# A nanobody against a Bacteroidota inorganic diphosphatase

A histidine, the only one in the site, sits just ahead of a proline, an aspartate and a phenylalanine on a loop of this inorganic diphosphatase from an unclassified Bacteroidota. The surrounding surface is mostly loop, rich in acidic side chains and dotted with aromatic rings.

The target sequence, possibly one domain of the enzyme: MAAFSLLVLADVAADHFPWTRWERLIEVRGVEIDRAAGMAHPDFPEIIYPLDYGFVPGTCARADDEPVDCFCGSCGALGLVGLIATCDHRREQRELNLLYGTTPAEAYCAHGFLGFAPRLLESALALRQPMPALWQQARAAQ

The starting binder, a 112-residue nanobody: EVQLVESGGGLVQAGGSLRLSCVASGITFSSRRLAWYRQPPGNERDWVATITEKGTYYADSVKGRFTVSRDNAKNTLYLQMNSLEPEDTATYYCWDHDSSIWGQGTLVTVSS

This is the structural model for those sequences.
Amino acid sequence: MAAFSLLVLADVAADHFPWTRWERLIEVRGVEIDRAAGMAHPDFPEIIYPLDYGFVPGTCARADDEPVDCFCGSCGALGLVGLIATCDHRREQRELNLLYGTTPAEAYCAHGFLGFAPRLLESALALRQPMPALWQQARAAQ
Amino acid sequence: EVQLVESGGGLVQAGGSLRLSCVASGITFSSRRLAWYRQPPGNERDWVATITEKGTYYADSVKGRFTVSRDNAKNTLYLQMNSLEPEDTATYYCWDHDSSIWGQGTLVTVSS
Repeated sequence: MAAFSLLVLADVAADHFPWTRWERLIEVRGVEIDRAAGMAHPDFPEIIYPLDYGFVPGTCARADDEPVDCFCGSCGALGLVGLIATCDHRREQRELNLLYGTTPAEAYCAHGFLGFAPRLLESALALRQPMPALWQQARAAQ
Repeated sequence: EVQLVESGGGLVQAGGSLRLSCVASGITFSSRRLAWYRQPPGNERDWVATITEKGTYYADSVKGRFTVSRDNAKNTLYLQMNSLEPEDTATYYCWDHDSSIWGQGTLVTVSS
């Protein structure tokens, strides 16, 4: 099975990931939130969603695939700031988690959340801009 | 321990219908994002349909023919498959997004 998460990370590293296209899709289609910030994970009550979490309706990472997941942060003016690529080795499924409106702290929280939650495996954070630039933009948007 | 058990697969002629069921134990289906996937012989698992509290979502290849639903009182997820085509031949799996748990699968064979 192809490692889709690795392909996405390679596209980001090569400046080939279509950030602007995904940002427009999020802004036009919205994010259907199915886990609000502060909600407990339904199977592990000690695990708390750090941000609103859901998916972008009518999208897919590959042709005929389920809609792409998205964390929504507190600062919508930041737009699409990055993604978290996850890998579940047992089922060989790879998922893309977009980061929309997330401050640097929120991006770290989402990345840590995916790494600590049961049944989550390896995850990698890839940013649209370097973290120092995101930090400057977040401060300016205040 | 969480278990998902699919049933309702079988042999059907093209143009026919089947209804698949997935019964859960160890979790409660209400408020979860649940999905059906299928794995055609010799191929990778493909997404079929998703149901959330807010709505239902379908792969383009099954839109208008398949309907996902659930009965929270019976803790059961359903897939109604109509106008079946030979290309729908696959092992069908249910999946729970929160737990990342798969069922064992149920085989659907559509004959021409």

Numbering runs sequentially along each chain, without an antibody scheme. Every structure and outcome here was a computed prediction, and none was measured in a lab. A script made each trial's mutations in the best design so far, the incumbent.

## Across the three CDRs

Trial 1 made I101V in CDR3, and the predicted effect on affinity was detrimental. Valine is one carbon smaller than isoleucine, but neither this variant nor the starting design was placed on the target with confidence, so no contact could explain the result. I101 stayed.

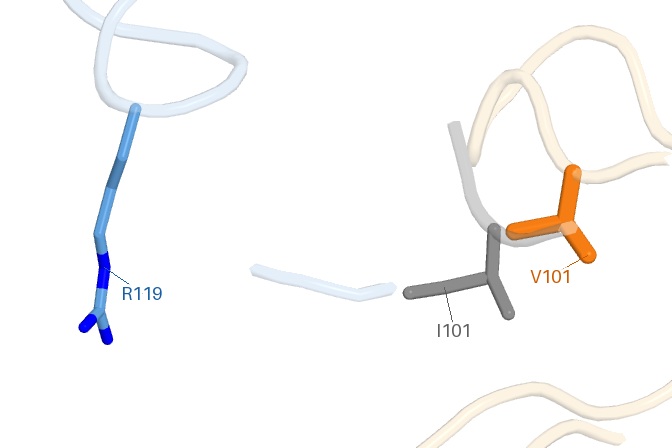
I101V near target R119, with the old side chain in gray, the new one in orange and target residues in blue. These views use one predicted model apiece and draw its polar contacts as dashes; the text counts only contacts that most of the models share.

When it came to R33N in CDR1, in trial 2, modelled binding got worse. Trading a long cation for a short amide could plausibly cost something against an acidic surface, though both poses were too uncertain to show it. The arginine was kept.

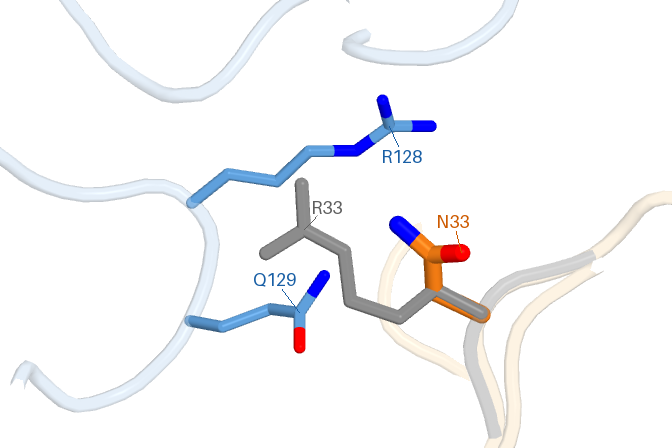
R33N with target R128 and Q129, the old binder laid onto the new pose.

Against the incumbent, trial 3's Y57V in CDR2 was predicted to give a poorer binder. It removed an aromatic ring and a hydroxyl together. With no reliable placement before or after, the cause remained open, and the starting design stood.

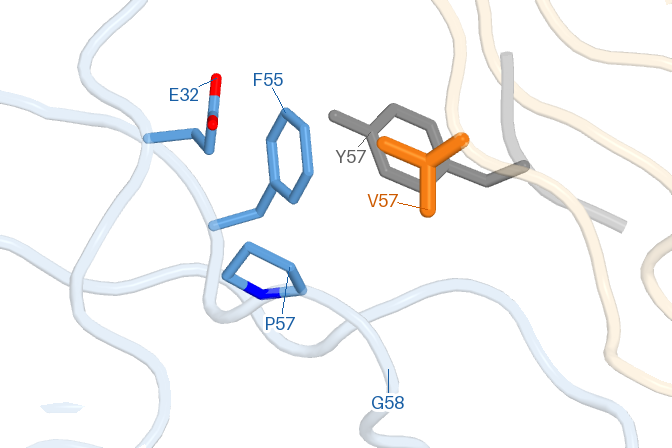
Y57V with target E32, F55, P57 and G58.

Trial 4 made S99Y in CDR3, and the expected effect on affinity was beneficial. A credible pose now emerged, with the tyrosine lying against target D43 and F44. Its broad ring probably offered that loop a packing surface that serine could not. This variant became the incumbent.

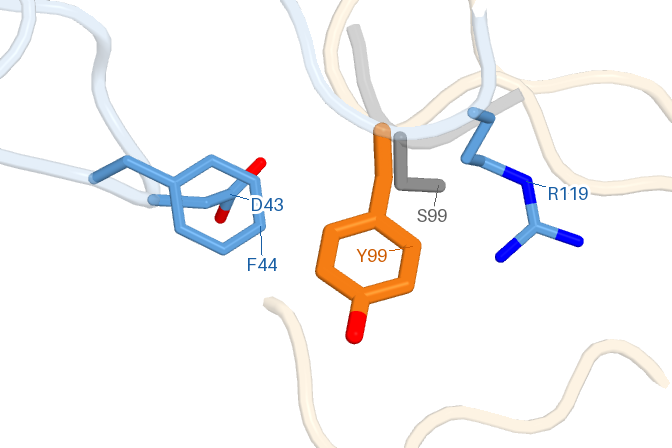
S99Y with target D43, F44 and R119.

With K54R in CDR2, in trial 5, predicted binding weakened. The lysine had rested against target E32, whereas the arginine variant had no dependable pose. The charge was unchanged, so the bulkier tip may have been at fault, but the contacts did not settle it. K54 remained.

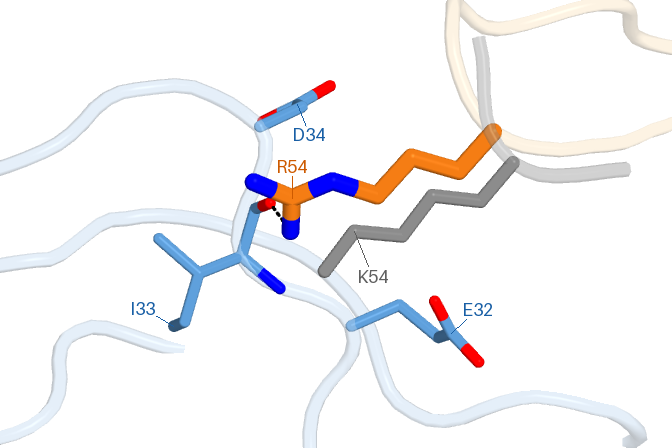
K54R with target E32, I33 and D34.

Trial 6, D98A in CDR3, was predicted to leave a far poorer binder than the incumbent. The aspartate had formed a salt bridge with target R35, touched P42 and hydrogen-bonded to H41 through a backbone contact. With alanine the pose became uncertain. A methyl group presumably reached too little of this loop to hold it, and the mutation was dropped.

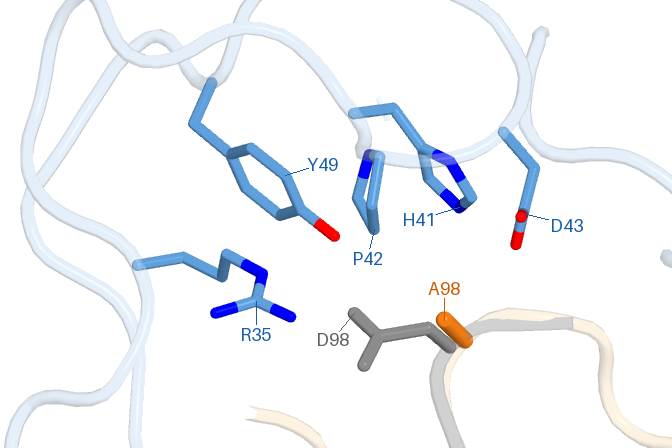
D98A laid onto the earlier design's pose, with target R35, H41, P42, D43 and Y49.

Trial 7 paired T50A/Y57L in CDR2, with a strongly detrimental effect on computed affinity. Binder T50 had made no consistent contact, while Y57 had hydrogen-bonded to target E32 and lain against E32, F55 and P57. The variant could not be placed reliably. Losing the tyrosine was the likelier cause, but the pair did not separate the two effects, and neither mutation was kept.

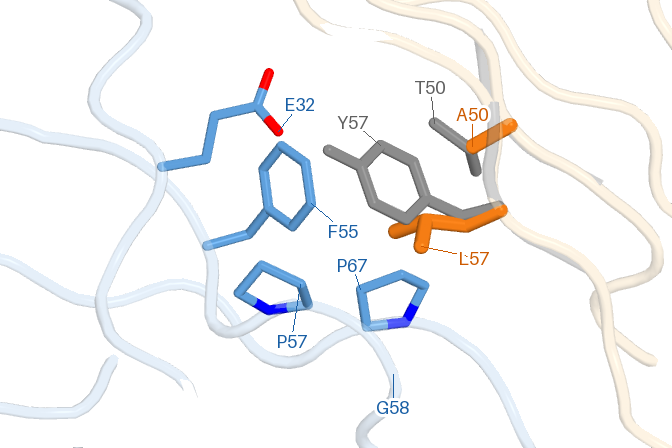
T50A/Y57L laid onto the earlier design's pose, with target E32, F55, P57, G58 and P67.

## CDR3 and the target's acidic loops

As for Y99D in trial 8, modelled binding got much worse. The tyrosine's packing against target D43 and F44 gave way to an unresolved pose. Aspartate lacks the ring and would bring a negative charge close to D43, either of which could have hurt. The incumbent kept Y99.

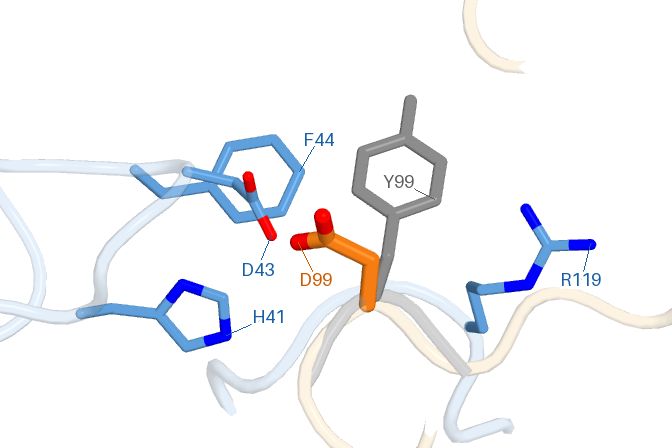
Y99D laid onto the earlier design's pose, with target H41, D43, F44 and R119.

Against the incumbent, trial 9's H97K/Y99R in CDR3 was predicted to make a better binder. Binder H97 had hydrogen-bonded to target Y53 and D69 and leaned on the Y53 ring. Lysine preserved both Y53 interactions and formed salt bridges with D69 and E95. Arginine at 99 retained the packing against target D43 and F44 and added a salt bridge to D43.

Elsewhere, binder A59 met target D64, binder T52 lost its hydrogen bond to target E32, and binder D96 no longer sat close to the like charge of target D43. Both new cations suited their acidic surroundings, but neither could be credited alone. The pair was carried forward.

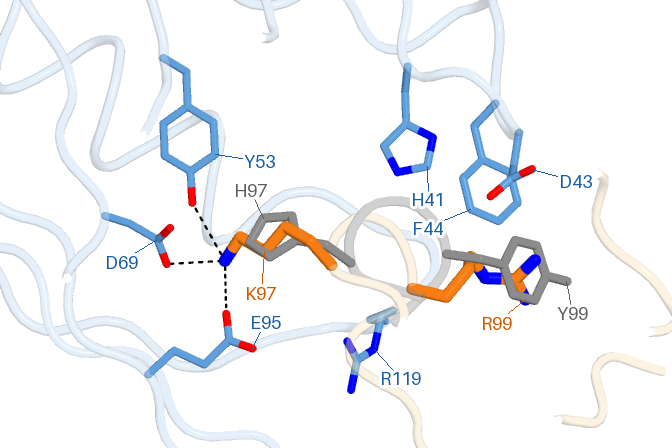
H97K/Y99R with target H41, D43, F44, Y53, D69, E95 and R119.

## CDR1 and the end of CDR3

Trial 10 made R33S in CDR1, and the predicted effect on affinity was severely detrimental. The arginine had bridged target D34 and D69 while lying against F55, and without it no convincing pose remained. Serine, like asparagine earlier, probably lacked both the reach and the charge for that job. R33 was retained.

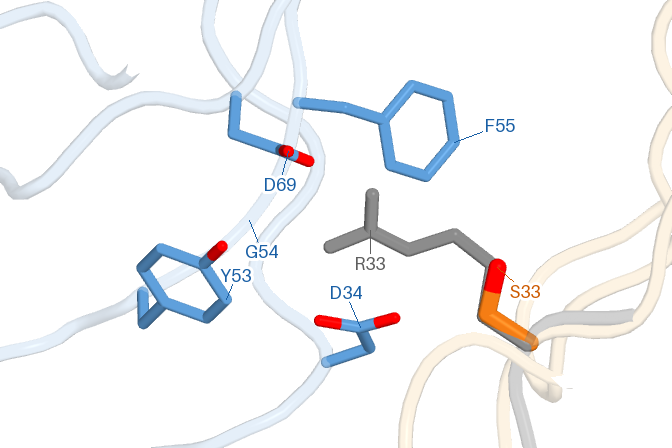
R33S laid onto the earlier design's pose, with target D34, Y53, G54, F55 and D69.

When it came to S31W in CDR1, in trial 11, expected binding fell sharply. Binder S31 had made a backbone hydrogen bond with target R35, and the tryptophan variant had no settled placement. Such a bond need not depend on serine, so I suspect the indole crowded the interface or distorted the loop. The incumbent was unchanged.

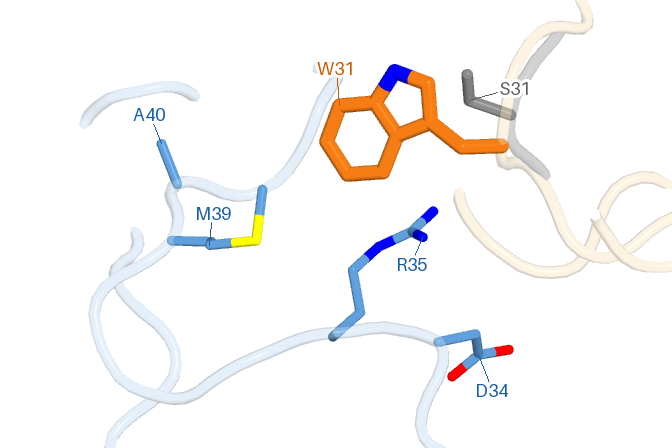
S31W with target D34, R35, M39 and A40.

Trial 12, R99K in CDR3, was predicted to give a much poorer binder than the incumbent. Arginine had supplied packing against target D43 and F44 and a salt bridge to D43. Lysine kept the charge, yet the pose became unreliable. Tyrosine and arginine both end in a broad, flat group, which suggested that shape mattered here and that positive charge alone was insufficient. R99 stayed.

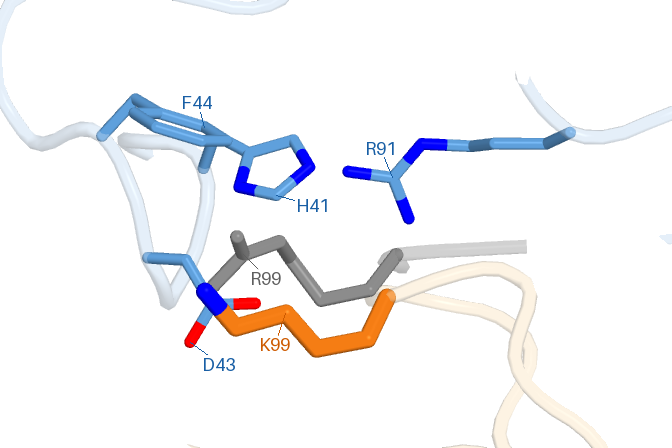
R99K with target H41, D43, F44 and R91.

Trial 13 made S100L in CDR3, with a detrimental effect on modelled affinity. The serine had a backbone hydrogen bond with target Q93 and a hydrogen bond to R119. Leucine exchanged these for packing against target R119 and L121. Other contacts slipped too: binder Y57 left target P57, binder A59 left D64, and binder K97 stopped resting on Y53. The larger side chain seemed to have shifted the whole binder, and it was not adopted.

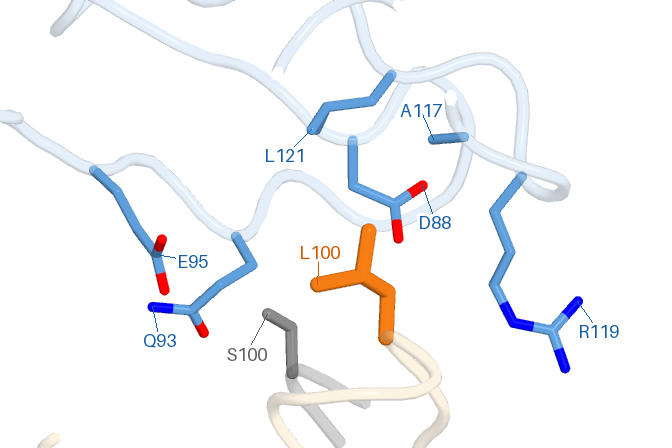
S100L with target D88, Q93, E95, A117, R119 and L121.

## The target's H41 loop

With R32K in CDR1, in trial 14, predicted binding got far worse. The arginine had lain against target P42 and formed a salt bridge with D43, while the lysine variant could not be positioned with confidence. Lysine is shorter and has no flat guanidinium, so it may have been unable to do both jobs at once. R32 was kept.

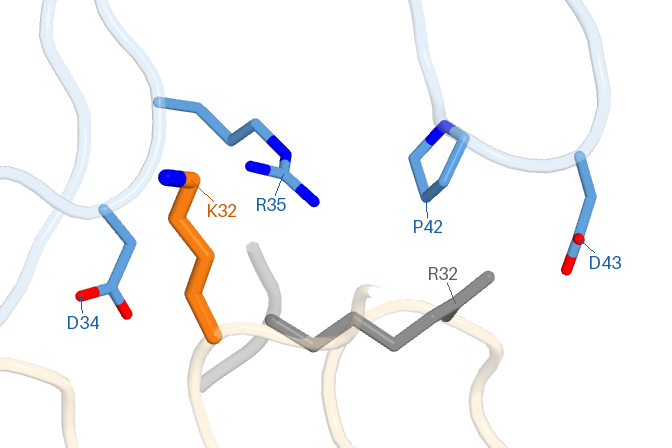
R32K with target D34, R35, P42 and D43.

Against the incumbent, trial 15's D98W in CDR3 was predicted to make a far better binder. The aspartate's salt bridge to target R35 disappeared, but the backbone hydrogen bond to H41 survived. Where aspartate had packed only against P42, the indole nestled among target D34, R35, H41, P42, Y49 and Y53. Read alongside D98A, this suggested that the position needed a side chain able to engage its surroundings, and that filling the space was worth more than pairing with R35.

Binder T52 also regained its hydrogen bond to target E32. The gain came despite some costs: binder S31 lost its backbone bond to target R35, binder R99 lost its salt bridge to D43, and binder D96 again lay near that aspartate. The W98 design became the incumbent.

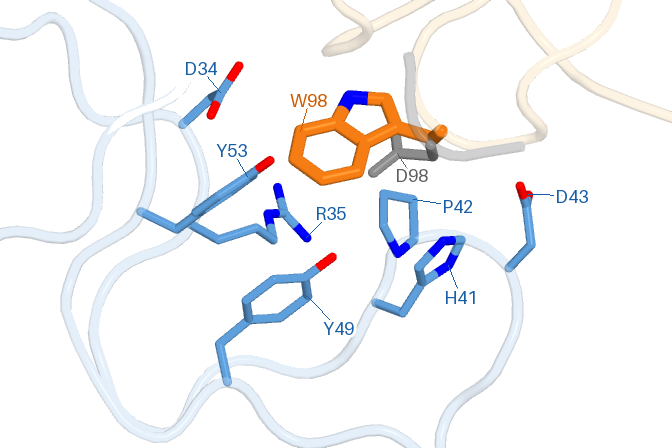
D98W with target D34, R35, H41, P42, D43, Y49 and Y53.

## The surface around target F55 and Y53

Trial 16 combined I27Q/Y57F, in CDR1 and CDR2 respectively, and the expected effect on affinity was strongly detrimental. Binder I27 had only grazed target D43, whereas Y57 had hydrogen-bonded to target E32 and rested on F55 and P57. No trustworthy pose survived. Phenylalanine lacks the hydroxyl for that hydrogen bond, but the glutamine could equally have disturbed CDR1, so the cause was not isolated. Both were discarded.

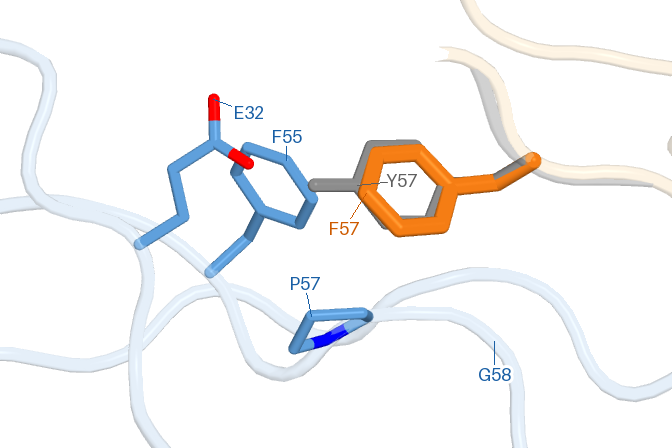
Y57F laid onto the earlier design's pose, with target E32, F55, P57 and G58.

When it came to Y57R in CDR2, in trial 17, computed binding got much worse. Arginine might in principle have paired with target E32, but the tyrosine's hydrogen bond and its packing against F55 and P57 gave way to an uncertain placement. Every variant that replaced Y57 had fared worse, consistent with a need for a ring and a hydroxyl together. The tyrosine remained.

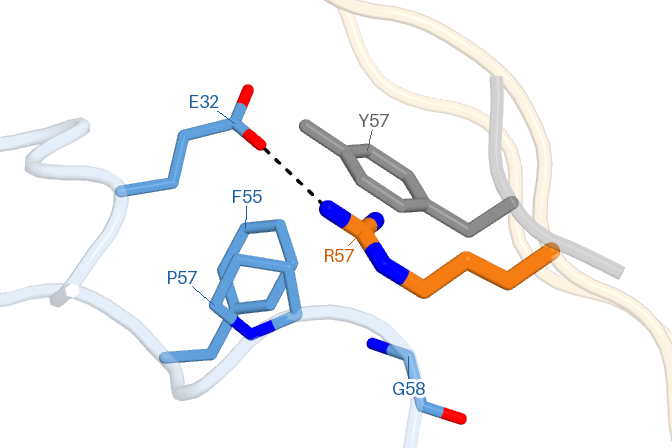
Y57R with target E32, F55, P57 and G58.

Trial 18, K97R in CDR3, was predicted to leave a far poorer binder than the incumbent. The lysine had hydrogen-bonded to target Y53, lain along its ring and formed salt bridges with D69 and E95. The arginine variant had no secure pose. Since histidine and lysine had both been accommodated, the longer side chain with its wide tip may simply not have fitted. K97 stayed.

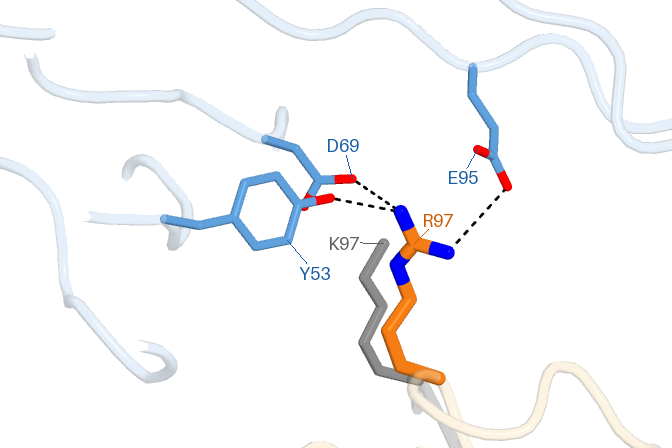
K97R with target Y53, D69 and E95.

## The assembled interface

The best design overall came from trial 15 and differed from the start by H97K/D98W/S99R. It was predicted to bind far better than the starting nanobody, although its modelled interface was only moderately confident.

Its sequence: EVQLVESGGGLVQAGGSLRLSCVASGITFSSRRLAWYRQPPGNERDWVATITEKGTYYADSVKGRFTVSRDNAKNTLYLQMNSLEPEDTATYYCWDKWRSIWGQGTLVTVSS

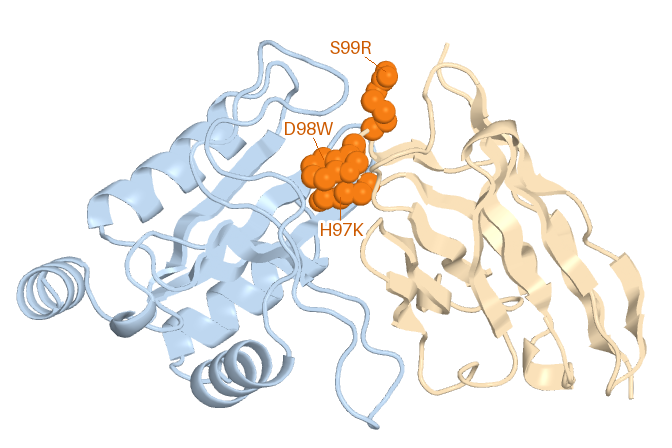
The final complex, with the target in pale blue, the binder in pale orange and the side chains that differ from the start as orange spheres.

The predictions favored an interface centred on CDR3. Binder position 98 did best with tryptophan, filling the space between the target's H41 loop and its Y49 and Y53. Position 97 suited lysine, reaching target D69 and E95 beside Y53. Position 99 suited a flat-ended side chain, arginine or tyrosine, against target D43 and F44. Serine at 100 kept a backbone hydrogen bond to target Q93.

Around that core, they favored arginines at binder 32 and 33, the first for target D43 and the second for D34, D69 and F55. In CDR2 they favored tyrosine at 57 against target E32, F55 and P57, with binder T52 and K54 also meeting E32. In the framework, binder Y37 hydrogen-bonded to target E66 and binder W47 covered target D65, E66 and P67, though neither was varied.

The predictions disfavored extra bulk at binder 31 and 100, short side chains at 33, alanine at 98, aspartate at 99 and replacement of Y57. They also disfavored every swap between lysine and arginine, at 32, 54, 97 and 99. On this acidic surface, they favored positive charge carried by a side chain whose length and shape suited its particular position.